# Side-chain swaps in a minibinder against a diguanylate cyclase

The target was a diguanylate cyclase from *Vibrio ishigakensis*.

Target sequence: MQDELTSLPNRRYFVYTLKNLVRNAKYTRTQFAVINLDLDGFKSINDEYGHTSGDLLLKQVARVLRSAVRATDVVARVGGDEFLIIASRIAQESEVTKLVEGIQHKVESENYLVRGAMVKTQVSIGFSMYKDKQTTFDNLLSSADINMYKNKALKRKLKGLRQEEKDAVNALENHD

Starting binder: SAEEQRRRYLENFLEIYFVEHPEDPGETPAARRARAARLERTPEFQRALASRLRFHAWLLSDD

The predicted pose of the binder on its target:
């Protein structure tokens, strides 16, 4: 089961594969991680350059994601600009952190050819690990999603801090 | 359960918003609860929460 645009595994394949991993991990003490990834500003690419350019971006991001992980890892496109990854054969959390940093660097350093332009894109990434038999399938997914959203929110805060620095004099002058 | 997931999303989203909107020194627990209730009522918070809850539910659906 493949996504028609990117040829990555689709949502159904990802869910089926993850359910099997969680089921089997209860008995094998296997460690693995789920990584949730979202393209920042994907709507803006579509709005500015058209949907054909958005599709071209997704295809190129899919190639970059595949190159950033091991052959045994699963990369799936599950929504418009959302990707899920299963990172297998993980010994400790620091390996996932390094993998996530590598993925982010590769995606964000690449120049993407779309219709009429070369563009860059940023990504928000979160992950969760299967730890033991008390780790549920639902919580594994929701934790990765929540952590991805936390990183998206941190990016907004950093942009807001830049604006607050610009306004610092005004705030001091207007403070009661 | 769906109720459990909603609670997990809600609690974590509130934590994010408290980081973005730090409390004044000396804020009482009651004032903090009132601030949380106010943040929950904002359209931005509700849209974000609903969006991720729908994504989670859709991911698990059979369609």
């Amino acid at each position: 089961m493949q996504d028609e645009l990117t040829s990555l595994p689709n949502r159904r394949y990802f869910v089926y594969t993850l359910k099997n991993l969680v089921r089997n991990a209860k008995y094998t003490r296997t460690q693995f991680a789920v990584i949730n990834l979202d393209l920042d500003g994907f709507k803006s690419i579509n709005d500015e350059y058209g949907h054909t350019s958005g599709d071209l971006l997704l295809k190129q991001v899919a190639r970059v994601l595949r190159s950033a992980v091991r052959a045994t890892d699963v990369v799936a496109r599950v929504g418009g600009d959302e990707f899920l990854i299963i990172a297998s054969r993980i010994a400790q959390e620091s390996e996932v952190t390094k993998l996530v940093e590598g993925i982010q660097h590769k995606v964000e350093s690449e120049n993407y050819l779309v219709r009429g332009a070369m563009v860059k894109t940023q990504v928000s990434i979160g992950f969760s690990m299967y730890k033991d038999k008390q780790t549920t399938f639902d919580n594994l997914l929701s934790s990765a999603d929540i952590n991805m959203y936390k990183n998206k929110a941190l990016k907004r805060k950093l942009k807001g801090l830049r604006q607050e620095e610009k306004d610092a004099v005004n705030a001091l002058e207007n403070h009661d | 359960s769906a109720e459990e997931q909603r609670r997990r999303y809600l609690e974590n989203f509130l934590e994010i918003y408290f980081v973005e909107h730090p409390e004044d020194p000396g804020e009482t627990p009651a004032a903090r609860r009132a601030r949380a209730a106010r943040l929950e009522r904002t359209p931005e918070f509700q849209r974000a929460l609903a969006s991720r809850l729908r994504f989670h539910a859709w991911l698990l659906s059979d369609d």

All structures and binding effects described here were computed, not measured.

## 1. Q5H

Q5H was predicted to impair binding. In the binder's first helix, Q5 had hydrogen-bonded to the target's N139 and S142, whereas histidine only grazed D138 and S142. The rigid ring may have fitted this polar edge less well than a flexible amide. The starting design was retained.

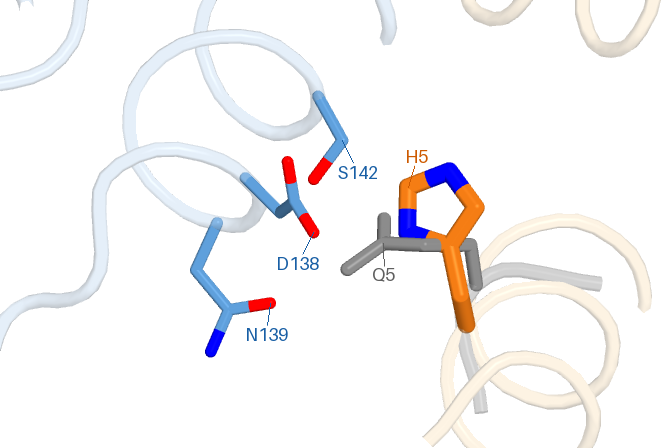
Q5H beside the target's D138, N139 and S142, with the old side chain gray, the new one orange and target residues blue. Only one of the repeated predictions is pictured each time, with dashes for its possible hydrogen bonds; the text counts only contacts that most of the models share.

## 2. R8H + F13I + D62K

This mutant gave a predicted loss and was dropped. The binder's R8 had hydrogen-bonded to the target's N139, S142 and S143, while the shorter histidine merely rested against I146. Binder I13 still met target Y149, and K62 in the tail kept a backbone bond to target R12. The missing arginine bonds were a plausible but unproven cause.

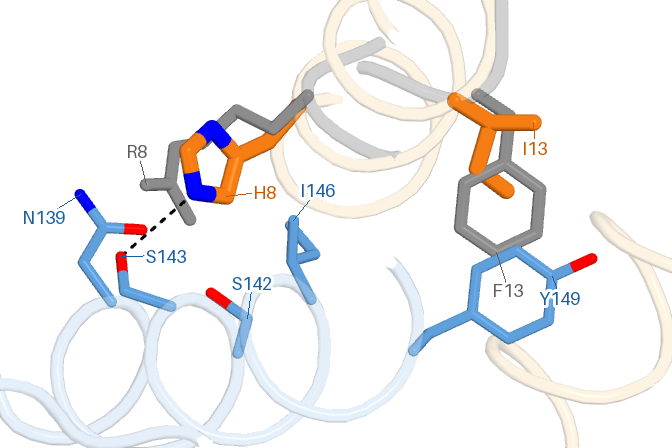
R8H and F13I with the target's N139, S142, S143, I146 and Y149.

## 3. E4P

E4P left predicted binding essentially unchanged and was not adopted. The binder's E4 had only brushed target N139, and proline made no lasting contact. Proline usually disrupts helices, but was probably tolerated so near the start of one.

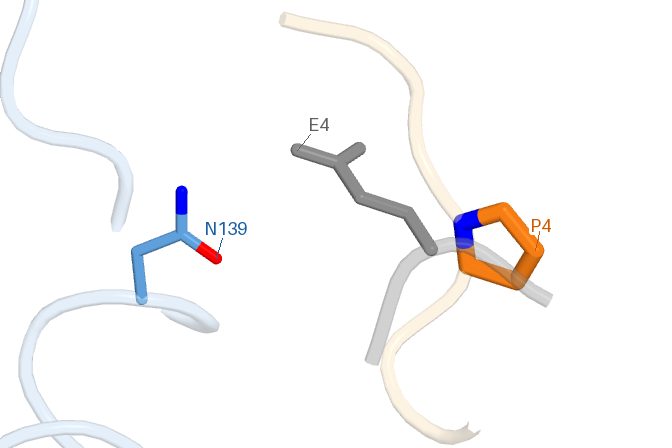
E4P near the target's N139.

## 4. L59T

A large predicted loss followed L59T, and the mutant could not be placed reliably on the target. L59, in the binder's third helix, had nestled among the target's R11, V15, V78, L84 and L141. Threonine was probably too small and polar for this largely hydrophobic pocket.

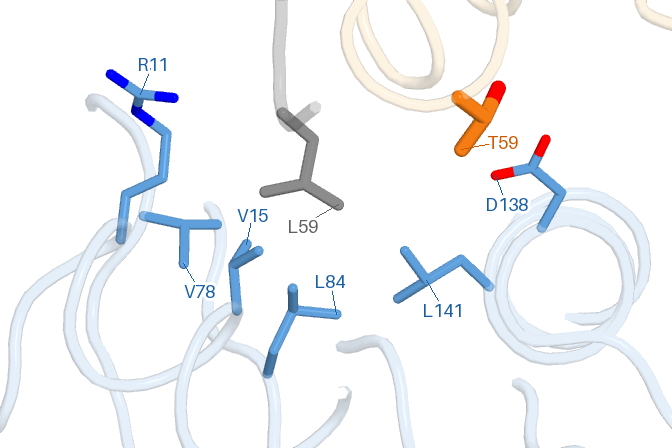
L59T laid onto the earlier design's pose, with the target's R11, V15, V78, L84, D138 and L141.

## 5. E20H + L60F

Together these swaps were predicted to impair binding severely, leaving the binding mode uncertain. The binder's E20 had lain at the fringe, near target A153 and K157, while L60 had leaned on target F137. A bulkier ring at position 60 might have crowded that site, but neither swap was tested alone.

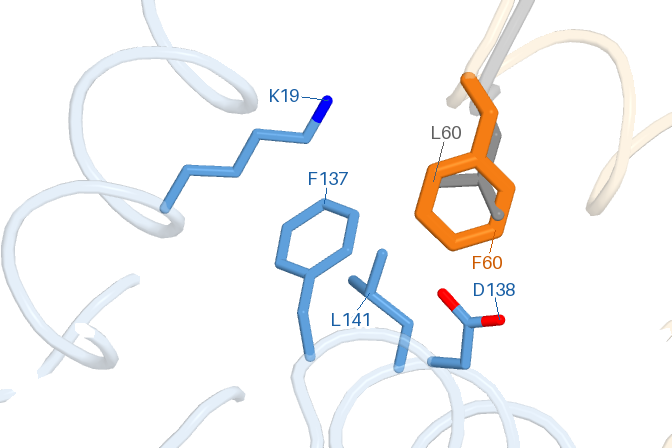
L60F with the target's K19, F137, D138 and L141.

## 6. Y9H

Y9H caused a large predicted loss, with no trustworthy bound arrangement. The binder's Y9 had lain across the target helix at S142, D145 and I146 and hydrogen-bonded to D145. The smaller, more polar histidine presumably could not cover that surface as well.

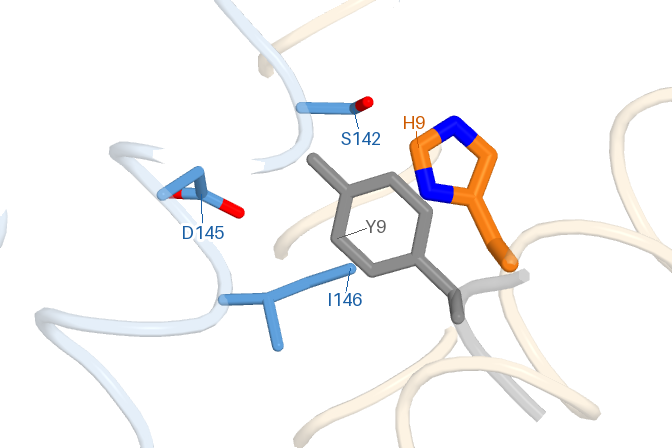
Y9H with the target's S142, D145 and I146.

## 7. E20S + R52Q + L60F

The predicted loss for this mutant was large, and its position on the target was unresolved. The binder's R52 had formed salt bridges with the target's E82 and D145, which neutral glutamine cannot do. E20S altered a marginal contact, however, and L60F had already appeared in mutant 5, so the charge could not be singled out.

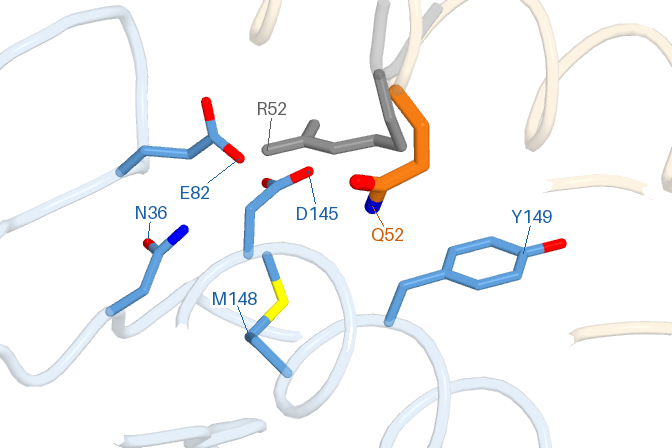
R52Q with the target's N36, E82, D145, M148 and Y149.

## 8. V19I + L59I

V19I + L59I was predicted to improve binding and became the best design so far. The binder's V19 had offered a backbone bond to target K157, whereas the longer isoleucine packed against K150, A153 and L154. Binder I59 kept the target's R11 and V78 but lost V15, L84 and L141. Binder E20 also settled against target A153, and R52 gained a hydrogen bond to target Y149. New packing around position 19 may have outweighed a less filled pocket.

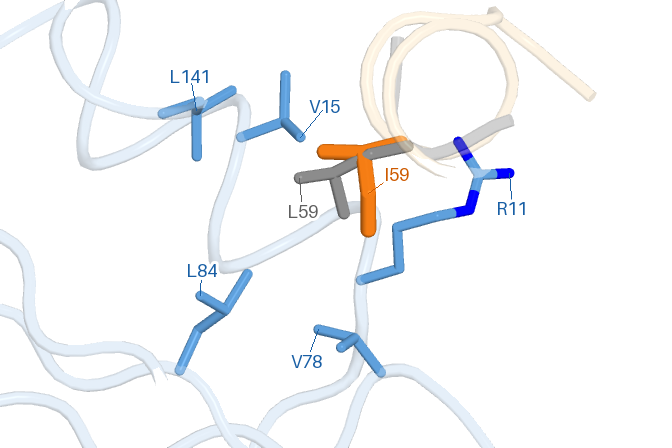
L59I with the target's R11, V15, V78, L84 and L141.

## 9. I19V + E20Q + H56V

These swaps were predicted to impair binding strongly. Returning to valine gave up the new packing at binder position 19, and Q20 lacked the salt bridge that E20 now made with target R156. In the third helix, H56 had hydrogen-bonded to the backbone of target D138, while valine only packed against S142 and D145. Any of these changes could have contributed.

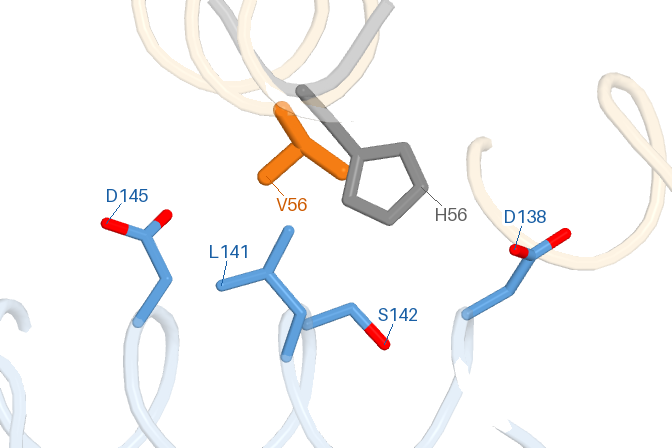
H56V with the target's D138, L141, S142 and D145.

## 10. Q5L + E20M

Predicted binding held about level with Q5L + E20M, which was not carried forward. The binder's L5 lost the hydrogen bonds to target N139 and S142. M20 traded the salt bridge with target R156 for packing and a backbone bond at K157. Either those polar contacts were dispensable or new contacts compensated for them.

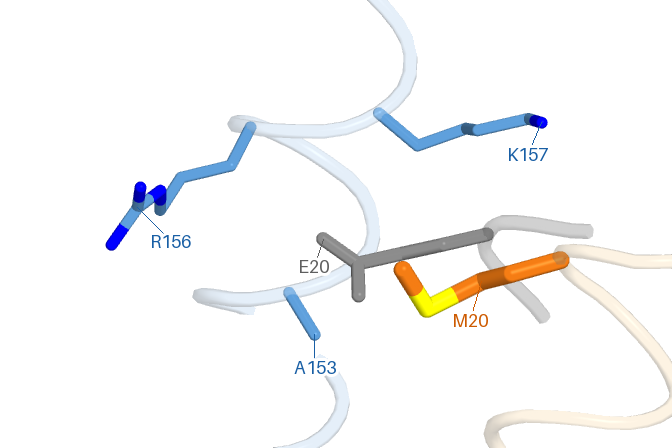
E20M with the target's A153, R156 and K157.

## 11. N12V + W58V

A large predicted loss accompanied N12V + W58V. The binder's V12 touched target I146 and K150 but could not reproduce asparagine's hydrogen bond to K150. V58 kept the backbone bond to target R11, yet lost the tryptophan's packing on R11 and V78. Valine is also a poor helix former, which may have mattered at both positions.

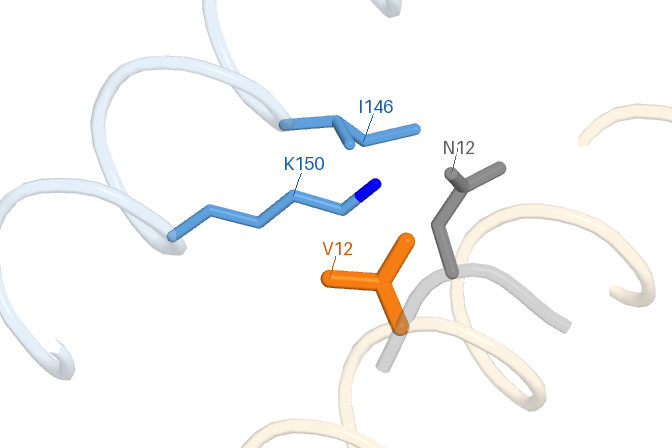
N12V with the target's I146 and K150.

## 12. F55V + D63E

This pair was predicted to impair binding markedly. The binder's F55 had covered target V78 and E82, which valine no longer reached, and binder I59 also lost touch with V78. At the tail's end, D63's salt bridge with target R12 gave way to a backbone bond. A gap beside the hydrophobic pocket was a reasonable explanation, though the tail may have shared responsibility.

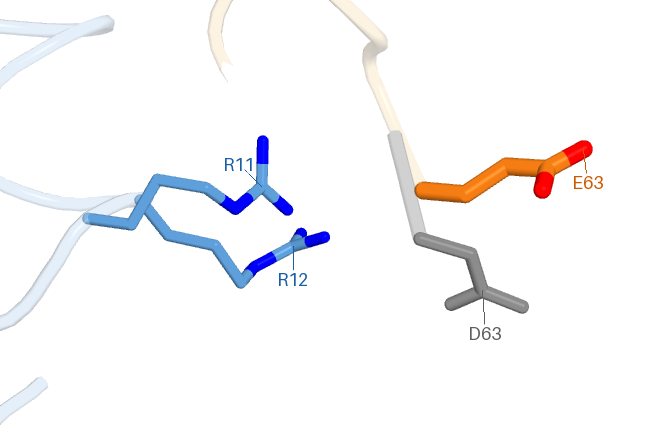
D63E with the target's R11 and R12.

## 13. H56Q + I59F

H56Q + I59F produced a large predicted loss. The binder's F59 reached further than isoleucine, adding the target's F14, V15, L84 and L141. However, binder F55 and W58 came away from target V78, and Q56 lost histidine's grip on D138 and S142. The ring may have displaced its neighbours, so a fuller pocket need not mean a better fit.

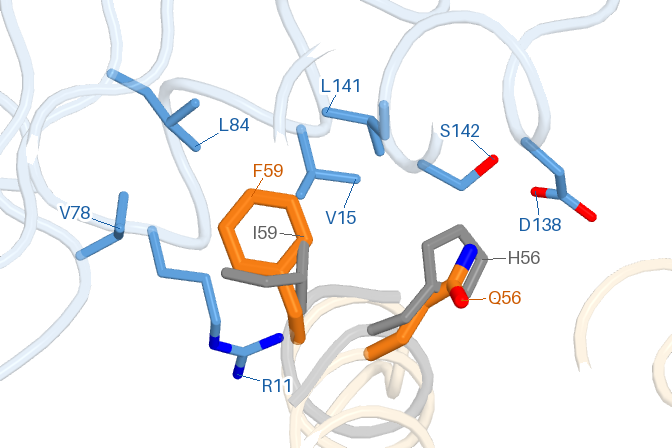
I59F and H56Q with the target's R11, V15, V78, L84, D138, L141 and S142.

## 14. A48Q

A48Q brought a predicted gain and was added to the best design so far. Alanine in the binder's third helix had no longer been making steady contact, while glutamine reached the target's Y149. Binder E20 also gained packing against target R156. The longer side chain probably helped by covering more of the tyrosine ring.

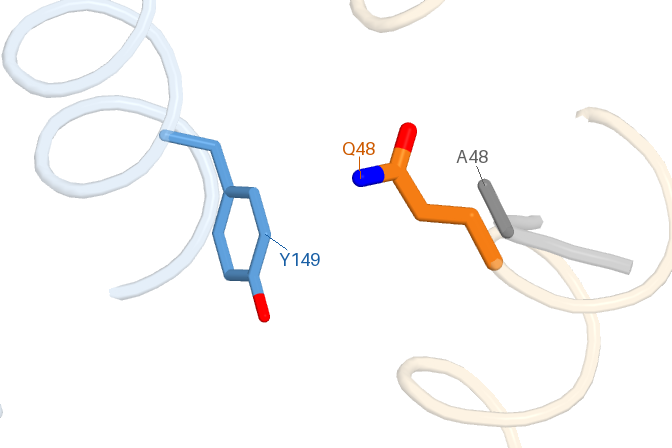
A48Q with the target's Y149.

## 15. F13I + F55Y

Binding was predicted to be impaired by F13I + F55Y. The binder's I13 lost phenylalanine's contact with target Y149. Y55 hydrogen-bonded to target E82 but left V78, and the salt bridge from binder R52 to E82 disappeared. The new hydroxyl may have competed with arginine for the same carboxylate.

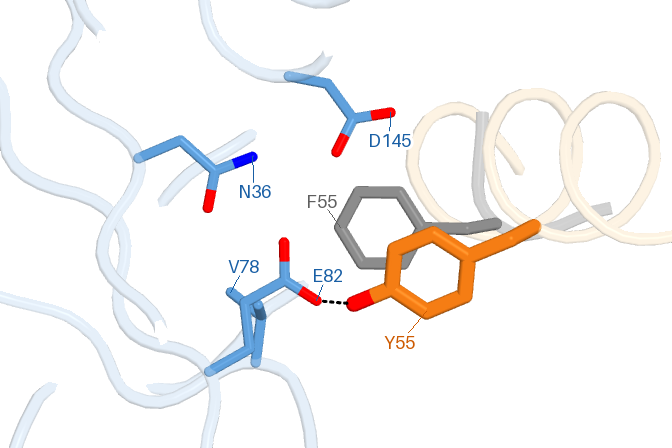
F55Y with the target's N36, V78, E82 and D145.

## 16. F13Y + D63E

Though chemically conservative, F13Y + D63E gave a large predicted loss. The binder's Y13 still packed on target Y149, and the backbone bond at binder position 63 merely moved from target R11 to R12. These contacts did not explain the result. D63E had also featured in mutant 12, but was never isolated.

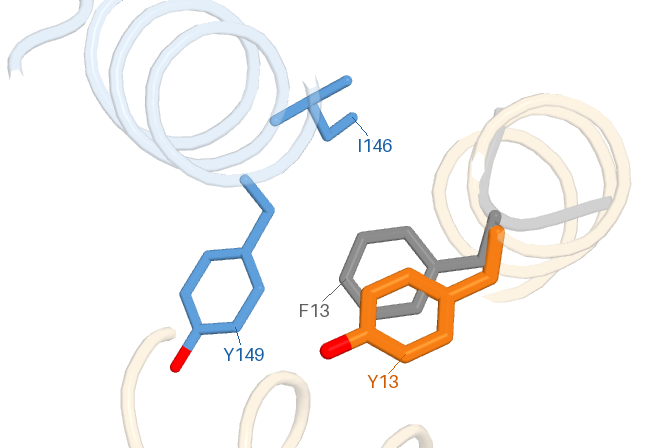
F13Y with the target's I146 and Y149.

## 17. E23A + L39V + I59L

This combination was predicted to improve binding and became the best design so far. Binder positions 23, in a loop, and 39, in the second helix, made no sustained target contact before or after. The restored L59 kept the target's R11 and V78 and exchanged L141 for L84. Leucine may have suited the pocket or the helix better, although the other swaps could have acted through the binder's fold.

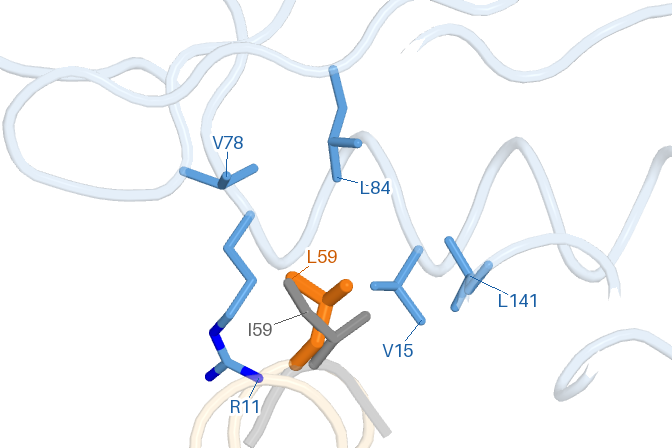
I59L with the target's R11, V15, V78, L84 and L141.

## 18. R8G + Y9W + L59M

R8G + Y9W + L59M resulted in a predicted loss and was dropped. Glycine removed the binder's R8 bonds to target N139 and S143, and nearby Q5 and N12 lost their hydrogen bonds too. Binder W9 preserved tyrosine's packing but not its bond to target D145, while M59 touched L141 instead of L84. Erosion of the first helix's polar network was a likely contributor.

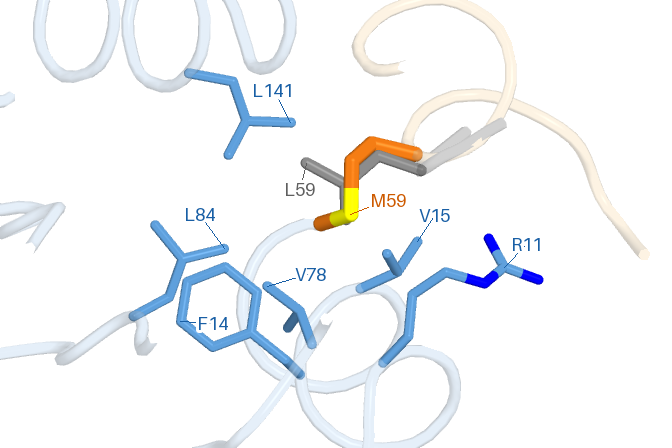
L59M with the target's R11, F14, V15, V78, L84 and L141.

## The final design

Mutant 17 was the best overall, with a confidently modelled interface and a large predicted gain over the start. It carried V19I + E23A + L39V + A48Q, with leucine back at position 59.

Final binder: SAEEQRRRYLENFLEIYFIEHPADPGETPAARRARAARVERTPEFQRQLASRLRFHAWLLSDD

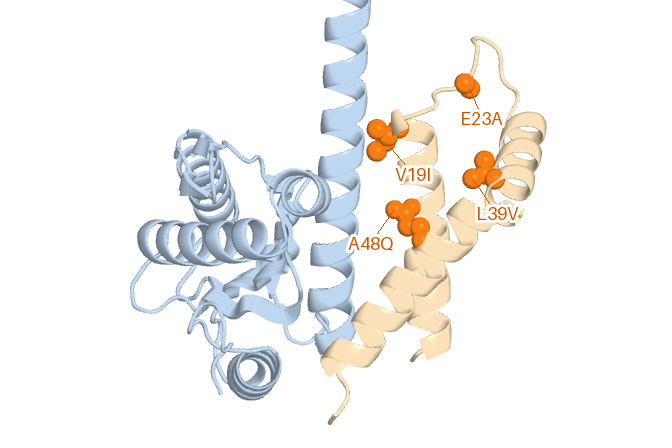
The final complex, with the target pale blue, the binder pale orange and side chains that differ from the start as orange spheres.

## What the predictions favored

Single swaps gave the clearest evidence. The predictions favored leucine at binder position 59 for the target's pocket around V78 and L84, with isoleucine tolerated, and tyrosine at 9 across S142, D145 and I146. Small, more polar replacements were strongly disfavored at both. Glutamine was preferred to histidine at 5 and to alanine at 48, although its contact with target Y149 was not steady in the final model.

Combined swaps suggested the rest. On the binder's first helix, the predictions favored R8 and N12 as hydrogen-bonding partners for target N139, S143 and K150, F13 against Y149, and I19 against A153 and L154. On the third, they favored a positive R52 facing target E82 and D145, H56 beside D138, aromatic F55 and W58 over V78, and L60 against F137. Backbone bonds from the binder's end to target R11 completed the interface.

The patterns to avoid were shrinking the aromatic side chains, removing the arginines and, more tentatively, introducing phenylalanine at 59 or 60 or glutamate at 63.